Scientist: The target is a bacterial phosphoesterase: MKIGIISDSHENMPAIAVAVKIFNNEKVKRVFHAGDIISPITHTEFKKLKCPLTAVFGNNDGEREYLKEKFKGLAEFYDFYSGECGGRRIFMVHVPDFVEEIAGRGNYDIVIYGHTHITDIRKSGATLIINPGECGSWLLGKKSVVILETKDLSYKLIDL
The starting design is a 64-residue minibinder: MSFAKKMSEKELEELQKEAYRIYKETKRESGGKFSPEQRAIANAAIDVILEVAEQRRRNREANQ
Where do they meet?

Colleague: The binder's second and third helices cover a hydrophobic patch formed by the target's F80, F91, V95, F98 and I102. Around it lie the target's acidic D79, E84, D97 and E101, basic R89 and R105, and polar Y78, S82 and Y108. All structures and binding changes here are computed predictions, not measurements.

Scientist: Each round is compared with the best design so far, the parent sequence. What do R39Y and E54I do in the binder's third helix?

Colleague: They bring a large predicted loss. Binder R39 forms a salt bridge with target E101, while binder E54 pairs with R89 and hydrogen-bonds to S82. Neither replacement keeps a lasting contact, and the binder shifts position. Removing charged anchors probably hurts, though their shares cannot be separated.

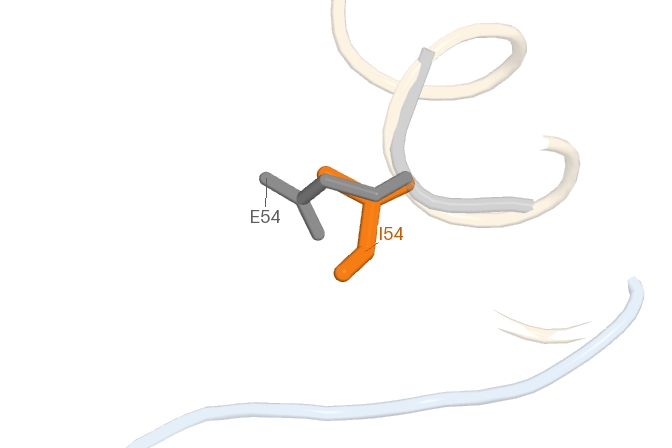
E54I, with the old binder overlaid on the new pose and no target residue near enough to draw; close-ups show old side chains in gray, new ones in orange and target residues in blue. Only one of the repeated predictions is pictured each time, with dashes for its possible hydrogen bonds; the discussion ignores those that don't recur across predictions.

Scientist: What about K17E in the second helix, with I49V in the third?

Colleague: The prediction is a loss. Binder K17 grazes target D79, whereas glutamate, which shares that aspartate's charge, makes no stable contact. Binder V49 still meets F80 and F98, but with one carbon fewer than isoleucine. Repulsion or looser packing could be responsible.

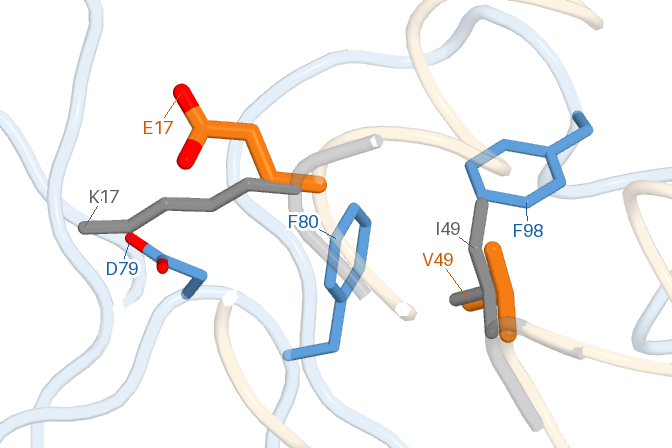
I49V and K17E beside target D79, F80 and F98.

Scientist: And Y23F with R57K?

Colleague: That pair also gives a predicted loss. Binder F23 still rests against target D97 and F98, but lacks the hydroxyl that bonds to the D97 backbone. Binder K57 keeps arginine's contacts with S82 and G83 and adds E84. The missing hydrogen bond is a plausible cause, although neither mutation appears alone.

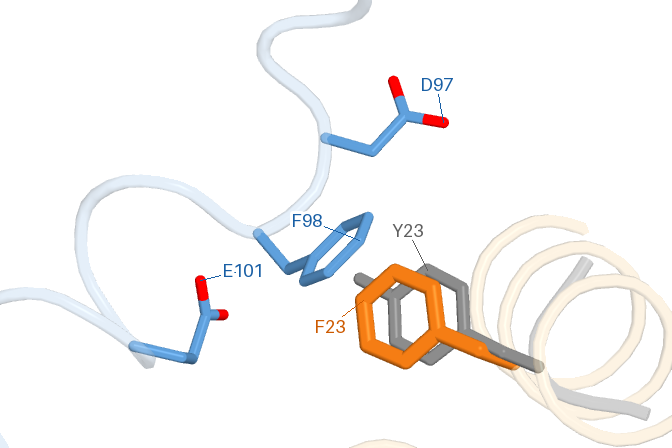
Y23F with target D97, F98 and E101.

Scientist: How do L50I and R57A fare, both in the third helix?

Colleague: Predicted binding is essentially unchanged, so the parent sequence stays. Binder I50 touches target F91, I102 and R105, as leucine does. Alanine at 57 only brushes S82 and G83, but removes a positive charge near target R89. Hydrogen bonds from binder Y20 to D97 and E54 to S82 also disappear, so gains and costs may be cancelling.

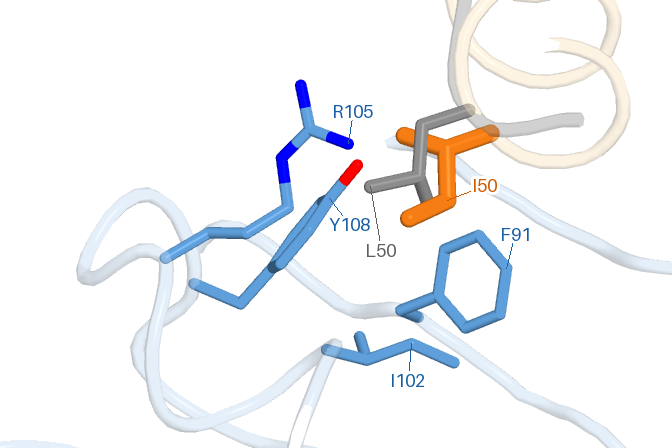
L50I among target F91, I102, R105 and Y108.

Scientist: What happens with D47I and E54Q?

Colleague: A large loss is predicted. In the parent sequence, binder D47 and E54 form salt bridges with target R105 and R89, and neither replacement carries a charge. The variant cannot be placed reliably, so its contacts are unknown. I infer that at least one of these acids helps hold the helix against the target's arginines.

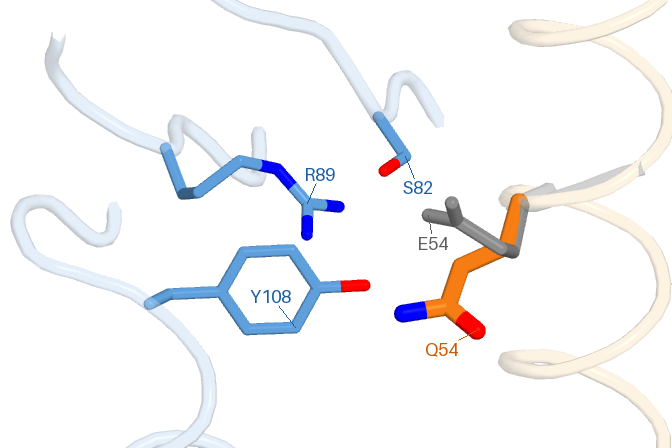
E54Q, with the variant superimposed on the earlier design's pose, near target S82, R89 and Y108.

Scientist: What does L50V do by itself?

Colleague: It yields a predicted gain and enters the parent sequence. Valine retains leucine's contacts with target F91, I102 and R105, and binder E54 now lies against Y108. Meanwhile binder Y20 loses its hydrogen bond to D97, and I46 its contact with R105. The smaller side chain may let the helix settle more comfortably, though the contacts do not establish that.

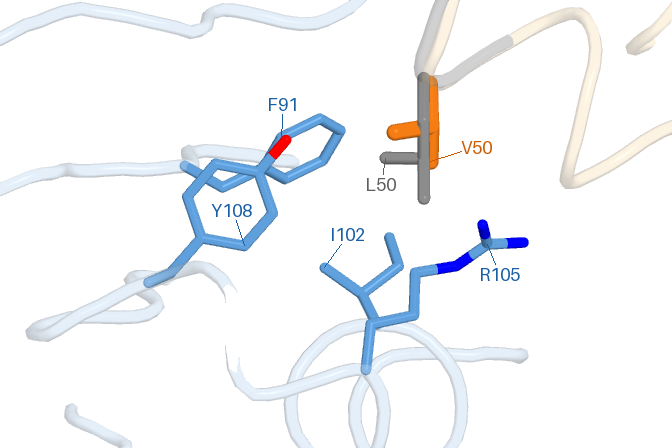
L50V with target F91, I102, R105 and Y108.

Scientist: And next door, I49Q?

Colleague: The result is a large predicted loss. Glutamine touches target F80 as isoleucine does, and binder A53 even gains contacts with F80 and F91. The likely problem is chemical: a polar amide gives up favorable interactions with water to sit in an aromatic patch that suits a hydrocarbon side chain.

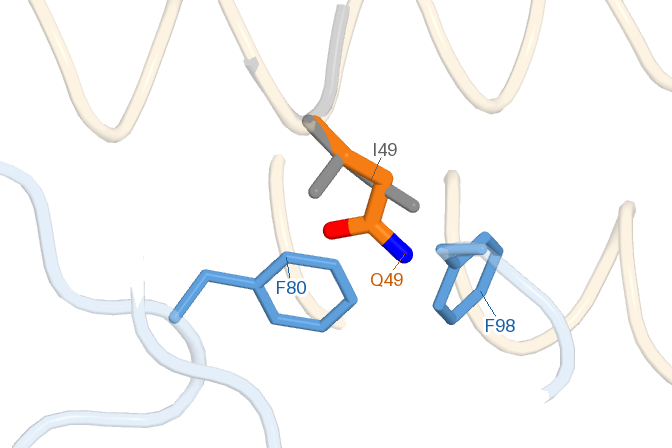
I49Q beside target F80 and F98.

Scientist: What comes of Y20F in the second helix and E61Q near the binder's end?

Colleague: Together they produce a predicted gain, and both are carried forward. Binder Y20, no longer bonded to D97, touches target F80 and F98. Phenylalanine sheds the hydroxyl and contacts V95 as well. At binder position 61, glutamine replaces a like-charge approach to target E84 with a hydrogen bond. Either change could account for the benefit.

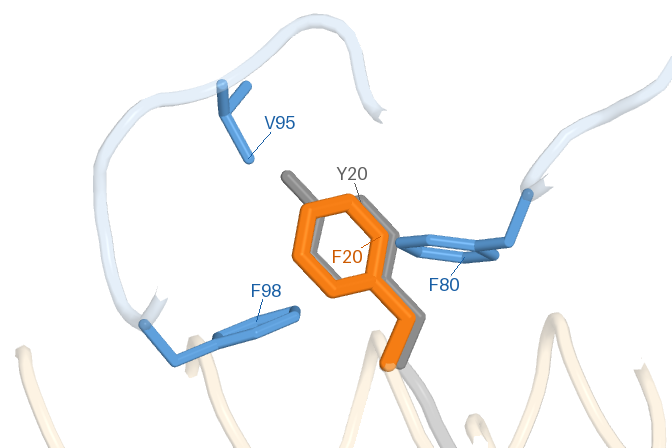
Y20F with target F80, V95 and F98.

Scientist: How about F20L with N43W?

Colleague: There is no clear predicted change, and neither is kept. Binder L20 gives up target F80 and V95, keeps F98 and picks up D97. Binder N43 only skims R105, and even bulky tryptophan just skims R105 and E101. Nearby contacts rearrange, including a new hydrogen bond from binder Y23 to E101, which might offset the lost packing.

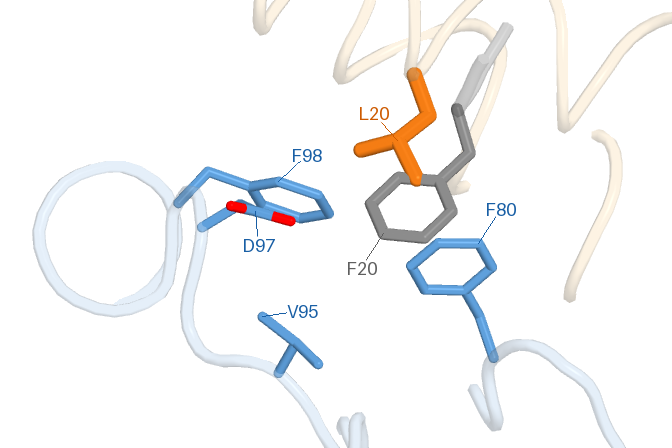
F20L with target F80, V95, D97 and F98.

Scientist: And F20M alone?

Colleague: Here the model predicts a loss. Methionine keeps target F80 and F98 but misses V95, and binder K17 loses touch with D79. A flexible chain may fit this patch less well than a flat ring. Leucine also lacks both contacts without a net cost, though it comes with a second mutation, so those contacts are not the whole explanation.

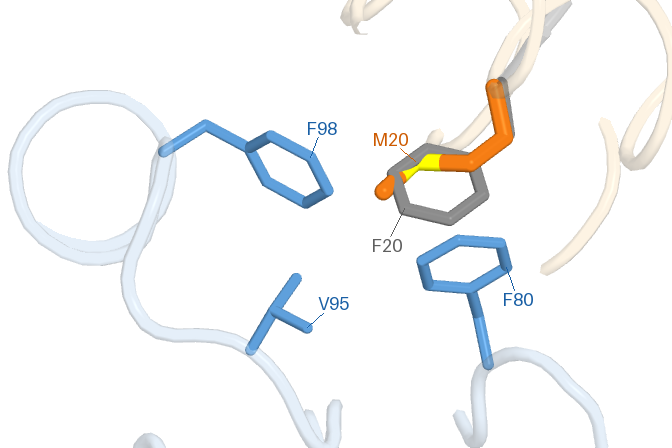
F20M with target F80, V95 and F98.

Scientist: What follows from K17R and N43D?

Colleague: A predicted gain, so both join the parent sequence. Binder K17 simply lies against target D79, whereas arginine adds a salt bridge, despite approaching the positive target R64. Binder D43 still only grazes R105, though its negative charge could help from a distance. The salt bridge is the more visible explanation, but nothing isolates it.

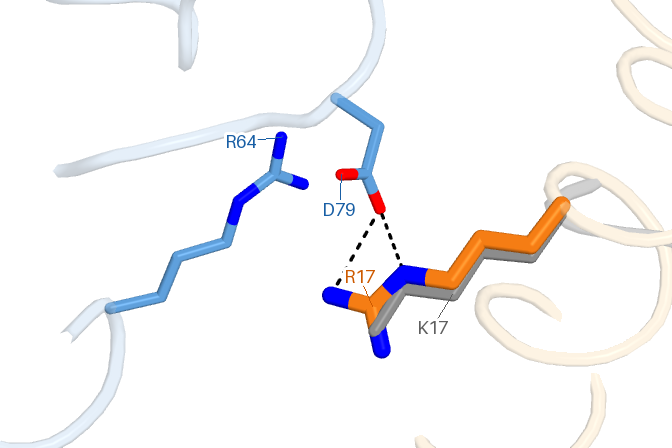
K17R near target R64 and D79.

Scientist: What about S8T, in a binder loop?

Colleague: Predicted binding holds level. Neither serine nor threonine has a lasting contact with the target, so the extra methyl group presumably has nothing to act on. Serine stays.

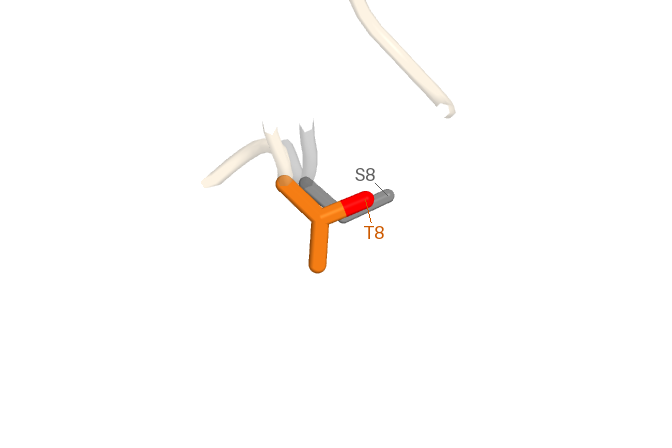
S8T, with no target residue close enough to be shown.

Scientist: And R39Q with R56Q, in the third helix?

Colleague: The prediction hardly moves, and neither is adopted. Binder R39 has no persistent target contact in this parent sequence, and nor does glutamine, so its original salt bridge seems dispensable by now. Binder R56 leans on target Y78, while Q56 only brushes Y78 and F80. Binder R60 gains a contact with Y81, and Q61 loses its bond to E84.

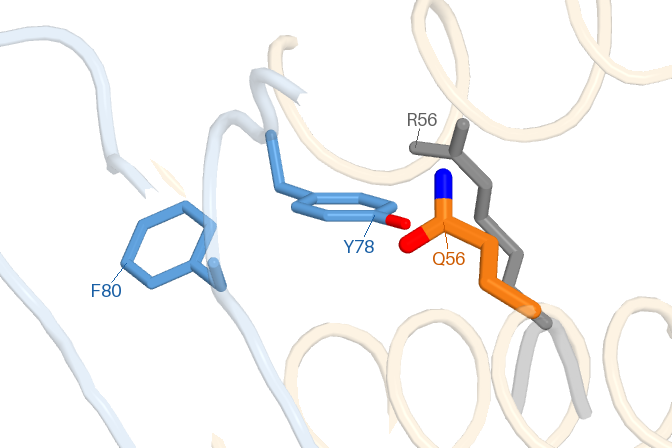
R56Q beside target Y78 and F80.

Scientist: What if R56Q comes with E14D instead?

Colleague: Again, neither gain nor loss is predicted, and the parent sequence stands. Binder position 14 stays clear of the target with either acid. Q56 once more touches Y78 and F80 lightly while R60 reaches Y81, suggesting arginine at 56 is replaceable. Binder E54 also loses its salt bridge to R89 without a net cost, so that bond alone may not be decisive.

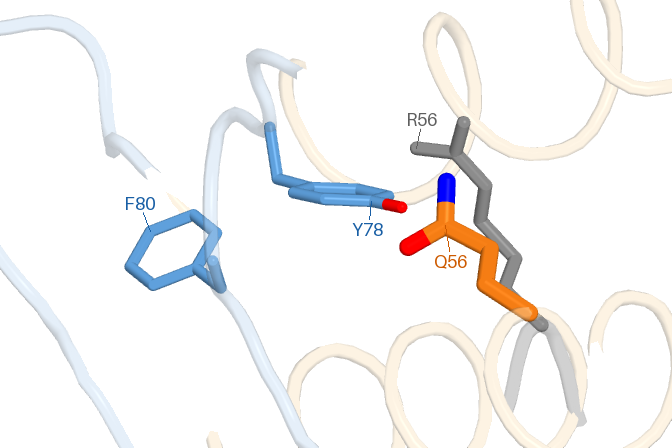
R56Q, from the variant with E14D, near target Y78 and F80.

Scientist: How do K24M in the second helix and K33P in the following loop do?

Colleague: They leave predicted binding about where it is, and are not retained. Neither binder lysine holds a target contact, and nor does proline. M24 reaches target D97, and binder V50 regains R105, but a hydrophobic side chain probably earns little against a charged aspartate.

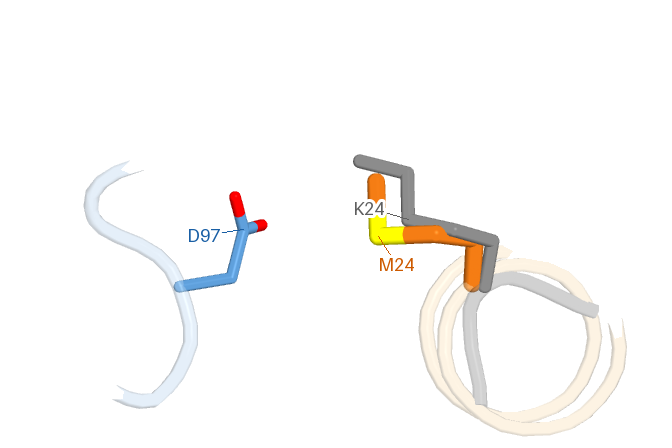
K24M beside target D97.

Scientist: And E54L with R56S?

Colleague: They cause a large predicted loss. Binder E54 hydrogen-bonds to target S82 and Y108 and pairs with R89, while leucine merely touches S82. Binder S56 loses Y78, and V50 comes away from F91. Since glutamine at 56 is tolerated, I suspect position 54, although serine's shorter side chain could contribute.

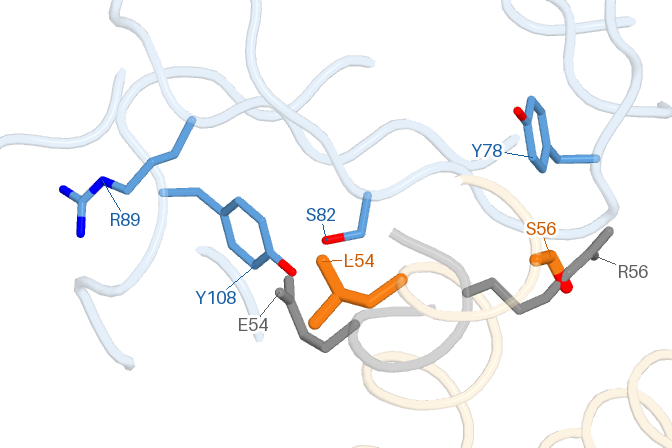
E54L and R56S with target Y78, S82, R89 and Y108.

Scientist: Which design comes out best overall?

Colleague: The one carrying K17R, Y20F, N43D, L50V and E61Q, with a large predicted gain over the start and a confidently modelled interface: MSFAKKMSEKELEELQREAFRIYKETKRESGGKFSPEQRAIADAAIDVIVEVAEQRRRNRQANQ

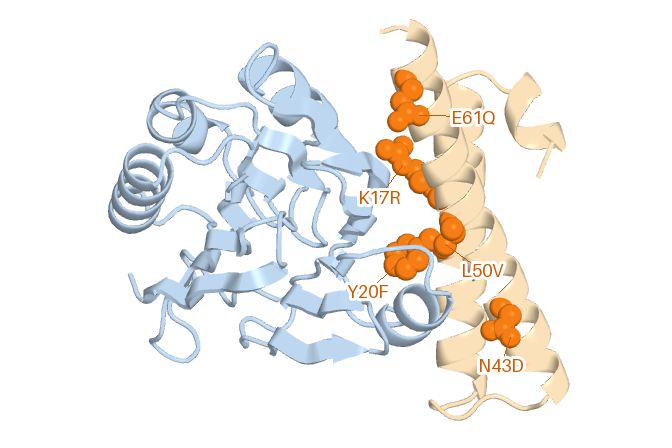
The whole final complex, with the target pale blue, the binder pale orange and side chains that differ from the start as orange spheres.

Scientist: So what does this target want from a binder?

Colleague: The predictions favor a hydrophobic center with matched polar partners around it. In the center, binder F20 covers target F80, V95 and F98, supported by I46 and I49, while the small V50 fits against F91 and I102. Single mutations argue for valine over leucine at 50, and against glutamine at 49 or methionine at 20.

Around the edge, they favor binder E54 facing target S82, R89 and Y108. Every variant replacing it shows a large predicted loss, though always alongside another mutation. Also from paired mutations, they favor D47 opposite R105, Y23 bonding to the D97 backbone, R17 opposite D79 and a neutral Q61 beside E84. Binder positions 8, 14, 24, 33, 39 and 56 appear more forgiving. The changes to avoid are polar groups in the hydrophobic center, acids facing the target's acids, and removal of the acids facing its arginines.